Researcher: The target is a short chain dehydrogenase from Actinomycetes: MATQIDLSGRTALVTGSTQGIGLAIAAGLAAAGARVGINGRRQQRVEEAMQDVRESLPDADLVAVAGR

The starting antibody Fv is: VH: EVQLVESGGGLVQPGGSLRLSCAASGFTHILSPTHWVRQAPGKGLEWVASITPFLGVTSYADSVKGRFTISADTSKNTAYLQMNSLRAEDTAVYYCARNSRGRGRSRRYLGYWGQGTLVTVSS VL: DIQMTQSPSSLSASVGDRVTITCRASQSISSYVAWYQQKPGKAPKLLIYSDSNLASGVPSRFSGSRSGTDFTLTISSLQPEDFATYYCQQQDALLVTFGQGTKVEIK

In silico complex, binder last:
């Protein structure tokens, strides 16, 4: 049973979200309809994480946020 | 190491129902999908359904839409396939499989497979 | 939807032969192709991932390649343990597509 939370129109930044729990949180927020910033130190890792999310959520609204 | 064990197969009459389980041990990637793939006797592999457990996002082959439901219990690291309105053509060995470890597109191959469970739909 | 058309559907070969199996995508794909080996009564086993990379423990006589929409699995010198059925596969999001399979039999 999936969460029934609707975050359409909301924006979030998840720091350290290229793997692990941060990635799960970012993906969950995106599934709920939020625009989500995916963050990590390296641009390539951020882009790979965005692809990982879009594998399940092809229409996810994601923004790459590389750096500290 | 990741291991997958299917269970729940058996003999069922047309129109009947059956629930398959795929118990996983070990951990891959937090967003890794679980898939059901079936193989009718003497035939090739046919994808059936997929789920990303933490997100609850699912997809189904056209041949099973409306009849089969894939689900997951993340606390038990187990995926399920509820099969309703079974037909003779659903007779197959049902495998569960998971995408391999890796990042991005390199995860788009099925590195982990269970042993399969036989479902026979016959009068 | 992407279809993967695999050829030949079966072939007979002798130990030592070079064997080539082709899988053609119905349209250009950005995803990579994987190849699986399956012996009777067993689950499929990953051989090749990302078009050309050998999975762990797979002998070097296996190789994979891509040219446009054509994907090829080659066995350079067939061994007795290679008689099996081979499948190609691609994945687009949560949609998985297999080729129809190629059965390699002893001549």
């Amino acid at each position: 049973m999936a969460t029934q939370i609707d975050l359409s129109g909301r924006t979030a930044l998840v720091t350290g979200s290229t793997q692990g729990i941060g990635l799960a949180i970012a993906a969950g927020l995106a599934a709920a309809g939020a625009r989500v910033g995916i963050n990590g130190r390296r641009q390539q890792r951020v882009e790979e994480a965005m692809q990982d999310v879009r594998e399940s959520l092809p229409d996810a609204d994601l923004v790459a946020v590389a750096g500290r | 190491e990741v291991q997958l064990v299917e269970s729940g197969g058996g003999l069922v009459q047309p129109g009947g129902s059956l629930r398959l389980s795929c118990a996983a041990s070990g951990f891959t990637h937090i967003l890794s999908p679980t898939h059901w793939v079936r193989q009718a006797p003497g035939k090739g592999l046919e994808w059936v359904a997929s789920i990303t457990p933490f997100l609850g996002v699912t997809s189904y082959a056209d041949s099973v839409k409306g009849r089969f439901t894939i689900s997951a219990d993340t606390s038990k690291n187990t995926a399920y396939l509820q099969m309703n309105s079974l037909r003779a053509e659903d007779t197959a060995v049902y495998y569960c499989a998971r995408n391999s470890r890796g990042r991005g597109r390199s995860r788009r191959y099925l590195g982990y497979w269970g042993q399969g469970t036989l479902v026979t739909v016959s009068s | 939807d992407i279809q993967m058309t695999q050829s030949p559907s079966s072939l007979s070969a002798s130990v030592g032969d070079r064997v080539t199996i082709t899988c053609r995508a119905s349209q250009s794909i950005s995803s990579y192709v994987a190849w699986y080996q399956q012996k009777p009564g067993k689950a499929p086993k990953l051989l090749i991932y990302s078009d050309s990379n050998l999975a762990s423990g797979v002998p070097s006589r296996f190789s994979g390649s891509r040219s446009g929409t054509d994907f090829t699995l080659t066995i350079s010198s067939l061994q007795p343990e290679d008689f099996a059925t081979y499948y190609c596969q691609q994945q687009d999001a949560l949609l998985v597509t297999f080729g129809q399979g190629t059965k390699v039999e002893i001549k």

Modeller: All structures and changes in binding here are predictions, not measurements. Numbering is sequential along each chain, with H: for heavy, L: for light and no prefix for the target.

Researcher: What happens to binding with phenylalanine in place of H:Leu31 and histidine in place of L:Leu94?

Modeller: It likely falls sharply. In the starting design, our reference, H:Leu31 nestles among Leu23, Ala27, Asp52 and Val53, while L:Leu94 only grazes Glu55 and Ser56. A rigid ring may fit that largely nonpolar patch poorly, but the variant has no reliable pose to show it.

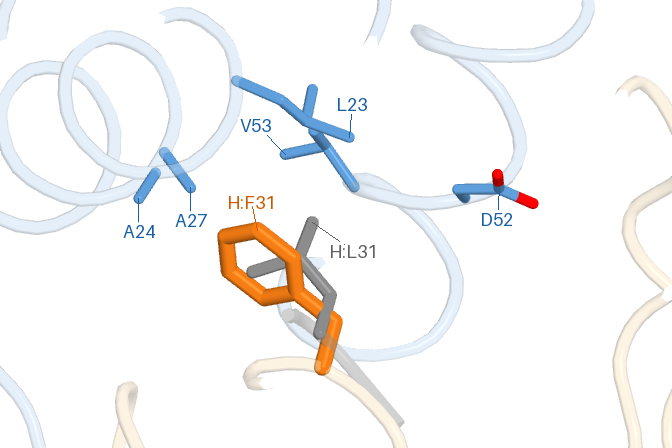
Phenylalanine in place of H:Leu31 near Leu23, Ala27 and Val53, with the old side chain gray, the new orange and the target blue. Each close-up shows one of several predicted models, with close polar atoms joined by dashes; some don't hold up in repeat predictions, and the text doesn't count them.

Researcher: Are lysine in place of H:Pro33 and proline in place of L:Ala93 expected to enhance or reduce affinity?

Modeller: They are expected to enhance it, and this becomes the reference. Both old residues merely brush Glu55. The longer lysine lies against it and hydrogen-bonds to its backbone, while the proline and neighbouring L:Leu94 gain nonpolar contact with Pro58. H:Ile30 loses touch with Ala24. Either change could be responsible for the improvement.

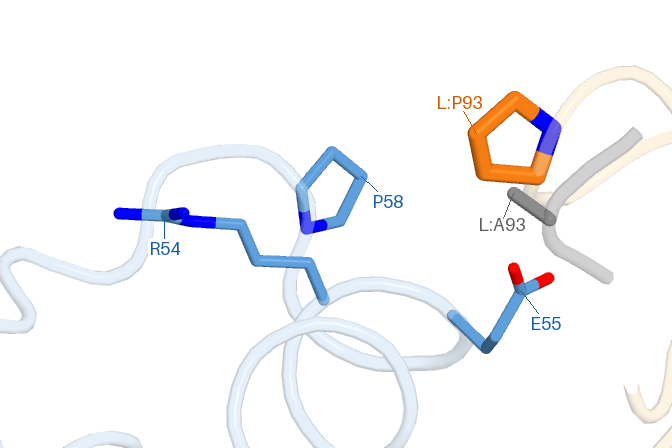
Proline in place of L:Ala93, with Arg54, Glu55 and Pro58.

Researcher: Do tyrosines in place of H:Val57 and H:Arg107 make the association less stable?

Modeller: Yes, much less stable by prediction. H:Arg107 forms a salt bridge with Asp52, which neutral tyrosine cannot reproduce, and H:Val57 sits at the fringe by Ser56 and Leu57. Lost charge pairing is a plausible cause, though the tyrosines cannot be placed with confidence.

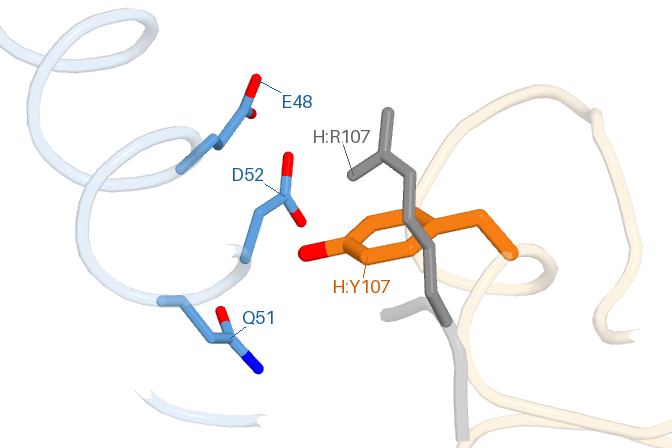
Tyrosine in place of H:Arg107, laid onto the reference pose near Glu48, Gln51 and Asp52.

Researcher: Would valine in place of H:Ile30 and tyrosine in place of H:Leu31 improve our hit?

Modeller: No, the prediction is a major setback. Both original residues rest on Leu23. Valine shortens one, and tyrosine brings bulk and a hydroxyl to the other's mostly nonpolar surroundings. Either could spoil the fit, and no dependable pose emerges.

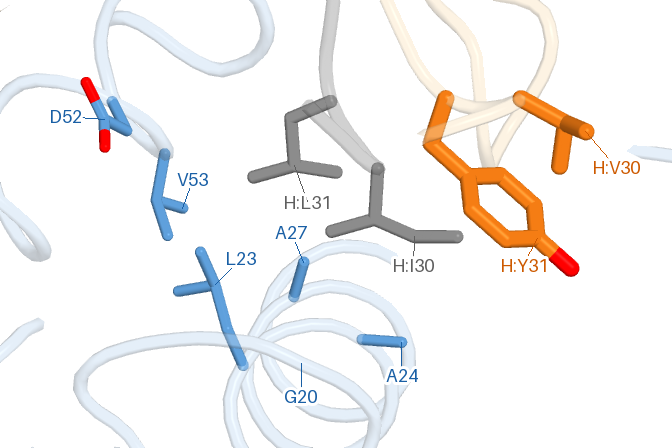
Valine and tyrosine in place of H:Ile30 and H:Leu31, laid onto the reference pose near Leu23, Ala24 and Ala27.

Researcher: How does binding respond to tryptophan in place of H:Phe54 and threonine in place of L:Leu94?

Modeller: It likely goes down. H:Phe54 leans on Ala24, and L:Leu94 on Ser56 and Pro58. Tryptophan may need more room, while the smaller, polar threonine offers Pro58 less hydrocarbon. Where they settle is uncertain.

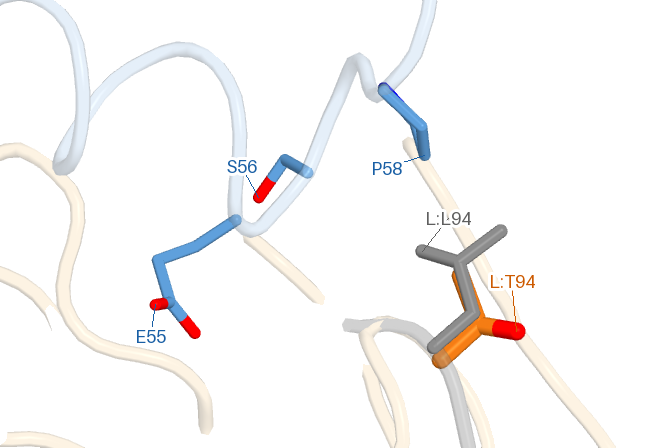
Threonine in place of L:Leu94, with Glu55, Ser56 and Pro58.

Researcher: Should serine in place of H:Leu31, with tryptophan in place of H:Phe54, raise or lower affinity?

Modeller: It is expected to lower it greatly, leaving no trustworthy pose. Serine is too short and polar to replace leucine against Leu23, Ala27 and Val53. The drop exceeds that of the previous tryptophan variant, which hints at serine, although that variant also changes the light chain.

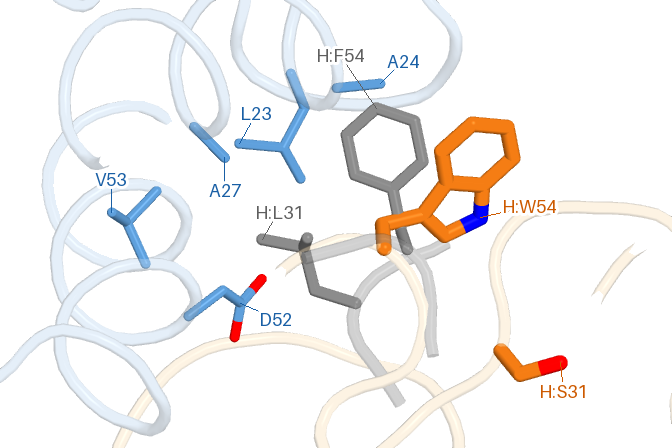
Serine and tryptophan in place of H:Leu31 and H:Phe54, laid onto the reference pose near Leu23, Ala24 and Val53.

Researcher: Is the complex destabilized by leucine in place of H:Ile30 and proline in place of H:Phe54?

Modeller: Yes, severely in the model. The reference residues cover Leu23 and Ala24, respectively. Leucine branches differently from isoleucine, and proline both removes the aromatic ring and constrains the backbone. With the pose unresolved, shape is only a possible explanation.

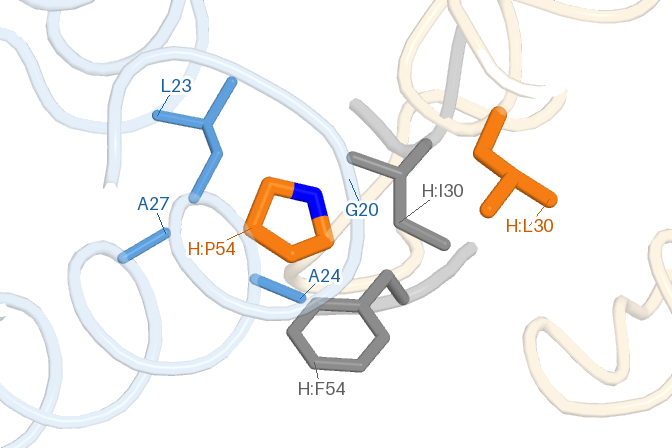
Leucine and proline in place of H:Ile30 and H:Phe54, near Leu23 and Ala24.

Researcher: Would we gain by moving to isoleucine in place of H:Lys33 and glutamine in place of H:Arg107?

Modeller: No, a large loss is predicted. Isoleucine's side chain cannot donate lysine's hydrogen bond to the Glu55 backbone, and glutamine lacks the charge for the Asp52 salt bridge. No firm pose appears, but removing positive charge beside this acidic stretch is probably costly.

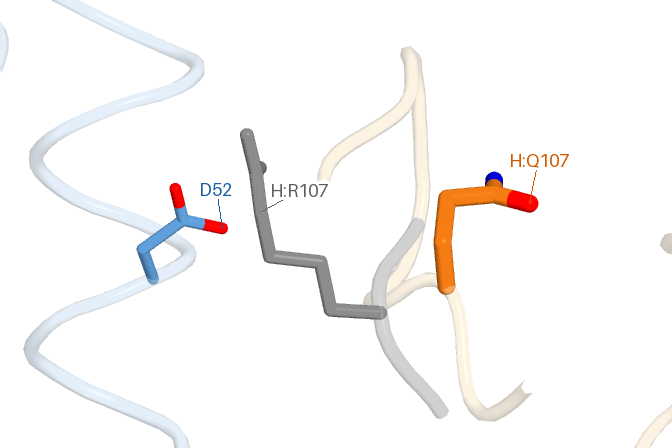
Glutamine in place of H:Arg107, with Asp52.

Researcher: What becomes of binding with lysine in place of H:Leu55 and leucine in place of H:Gly104?

Modeller: It likely drops steeply, and the docking becomes unclear. H:Leu55 sits against Ala27 and Leu57, nonpolar neighbours that offer a charge little compensation. H:Gly104 only skims Glu48, but a side chain there might crowd the interface or restrict the loop.

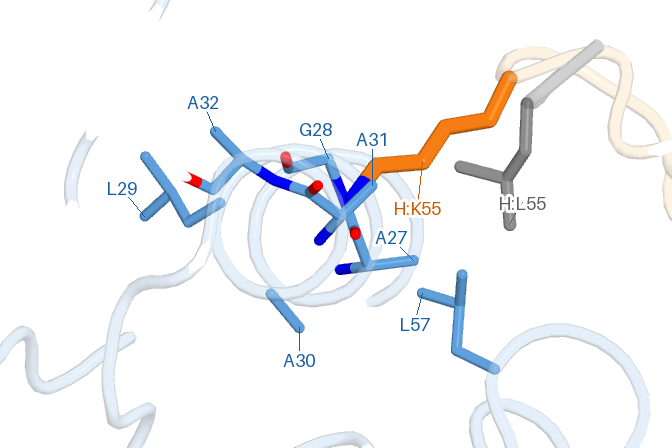
Lysine in place of H:Leu55, laid onto the reference pose near Ala27, Gly28 and Leu57.

Researcher: Are glycine in place of H:Ser100 and serine in place of L:Leu95 likely to help or hurt affinity?

Modeller: They are expected to help, and the reference now takes both. Neither position touches the target consistently, before or after. Elsewhere, H:Arg103 settles against Glu48, the H:Gly104 backbone hydrogen-bonds to Asp52, and H:Arg105 hydrogen-bonds to Gln51. H:Ile30 slips off Leu23, and L:Leu94 off Ser56. The effect seems indirect, perhaps through a repositioned heavy-chain CDR3 loop.

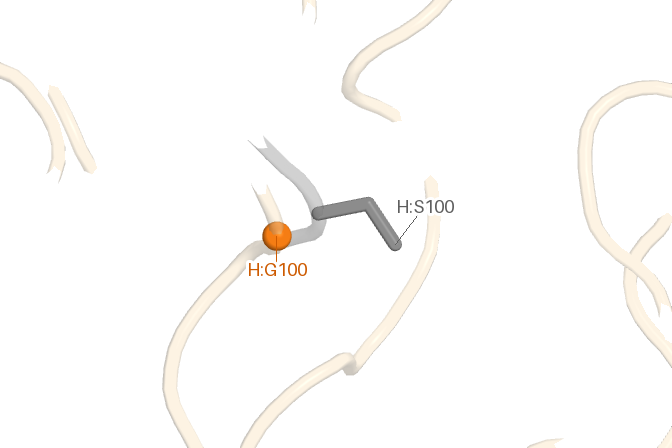
Glycine in place of H:Ser100, with no target residue close enough to draw.

Researcher: Do asparagine in place of H:Leu31 and tryptophan in place of H:Leu55 loosen the association?

Modeller: Yes, it is predicted to be far less stable. The leucines share Ala27 and extend to Val53 and Leu57, respectively. Polar asparagine and bulky tryptophan may both suit this surface badly, though their own contacts cannot be established.

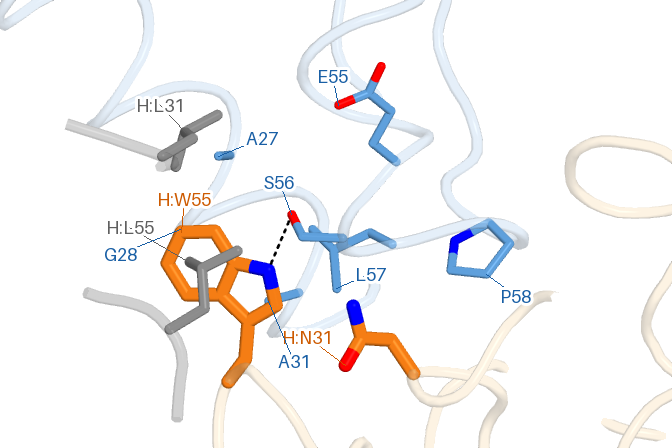
Asparagine and tryptophan in place of H:Leu31 and H:Leu55, near Ala27, Ser56 and Leu57.

Researcher: Would isoleucine in place of H:Leu31 and methionine in place of H:Phe54 give a better hit?

Modeller: No, a much worse one by prediction, without a convincing pose. Both positions stay hydrophobic, so that property alone seems insufficient. Isoleucine branches nearer the backbone and may miss leucine's fit between Leu23 and Val53, while flexible methionine replaces the ring on Ala24.

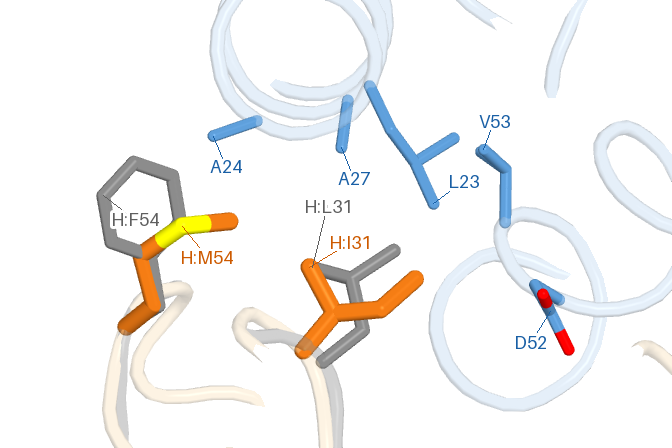
Isoleucine and methionine in place of H:Leu31 and H:Phe54, near Leu23, Ala24 and Val53.

Researcher: Where does binding go with isoleucines in place of H:Phe54 and L:Asn53?

Modeller: It likely goes up, making this the reference. H:Ile54 touches Ala24 more lightly than phenylalanine does, and the light-chain position has no lasting target contact either way. H:Arg103 gives up packing against the like-charged Arg45 and gains a salt bridge to Asp52 and a hydrogen bond to the Thr18 backbone. That shift may explain the gain, but the local contacts do not.

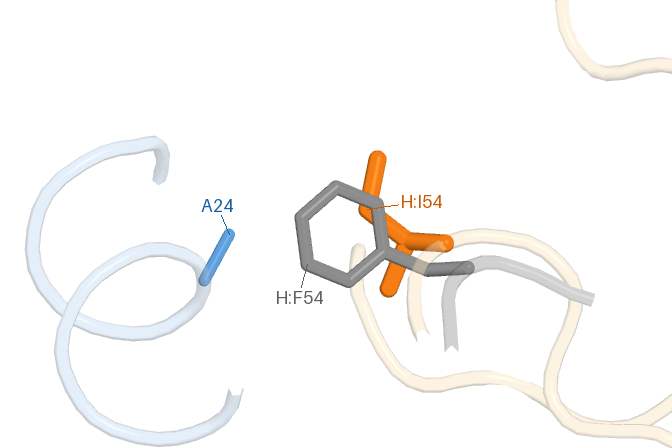
Isoleucine in place of H:Phe54, with Ala24.

Researcher: Are serine in place of H:Gly102 and glutamine in place of H:Arg108 expected to strengthen or weaken affinity?

Modeller: They are expected to weaken it greatly, and the pose is in doubt. H:Arg108 lies along Glu55 and pairs with its charge, which glutamine cannot do. H:Gly102 makes no regular target contact, but serine could limit the loop's shape.

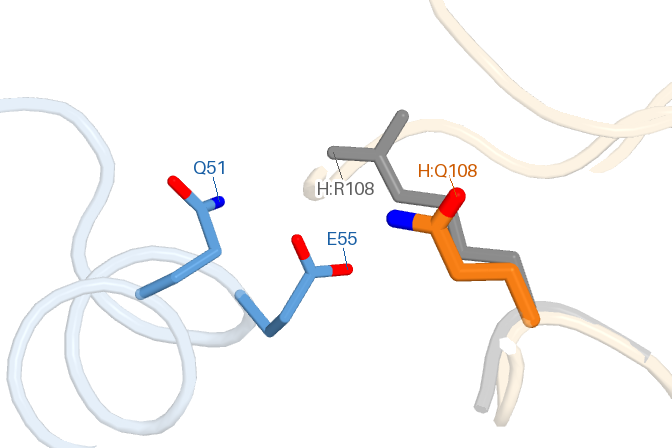
Glutamine in place of H:Arg108, laid onto the reference pose near Gln51 and Glu55.

Researcher: Does stability suffer with valine in place of H:Ile30 and proline in place of H:Val57?

Modeller: Yes, predicted stability falls a long way. H:Ile30 contacts Leu23 and Ala24 in this reference, and valine keeps both and adds Gly20. Proline meets Ser56, whereas H:Val57 meets Leu57. H:Lys33 gains packing on Glu55, and H:Arg105 a backbone hydrogen bond with Gln51. However, H:Arg103 returns to Arg45 and loses its bonds to Thr18 and Asp52, which may outweigh those additions.

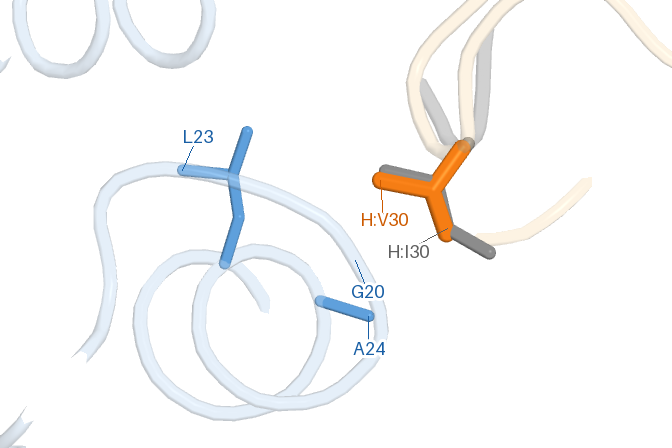
Valine in place of H:Ile30, with Gly20, Leu23 and Ala24.

Researcher: Which design comes out best overall?

Modeller: The one carrying H:Lys33, H:Ile54, H:Gly100, L:Ile53, L:Pro93 and L:Ser95. It is predicted to bind far better than the start, with moderate confidence in its interface: VH: EVQLVESGGGLVQPGGSLRLSCAASGFTHILSKTHWVRQAPGKGLEWVASITPILGVTSYADSVKGRFTISADTSKNTAYLQMNSLRAEDTAVYYCARNGRGRGRSRRYLGYWGQGTLVTVSS VL: DIQMTQSPSSLSASVGDRVTITCRASQSISSYVAWYQQKPGKAPKLLIYSDSILASGVPSRFSGSRSGTDFTLTISSLQPEDFATYYCQQQDPLSVTFGQGTKVEIK

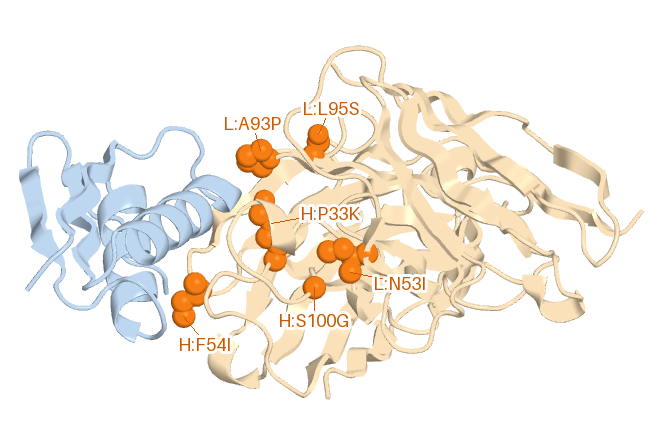
The final complex, with the target pale blue, the binder pale orange and changed side chains as orange spheres.

Researcher: What does this target want from a binder?

Modeller: The predictions favor aliphatic side chains on its nonpolar helical surface: H:Ile30 on Leu23 and Ala24, H:Leu31 among Leu23, Ala27 and Val53, and H:Leu55 on Ala27 and Leu57. H:Val57 and L:Pro93 extend this cover over Leu57 and Pro58, and position H:54 needs no aromatic ring.

Alongside, they favor positive charge and hydrogen bonding: H:Arg103 and H:Arg107 at Asp52, H:Arg108 and H:Lys33 at Glu55, and H:Arg105 at Gln51. H:His29 and the H:Gly104 backbone also bond to Asp52, and H:Thr52 to Ser56.

They argue against replacing H:Leu31, putting bulky or polar groups on the nonpolar patch, neutralizing H:Arg107 or H:Arg108, and pressing H:Arg103 against Arg45. Since the changes come in pairs, each single-position preference remains an inference.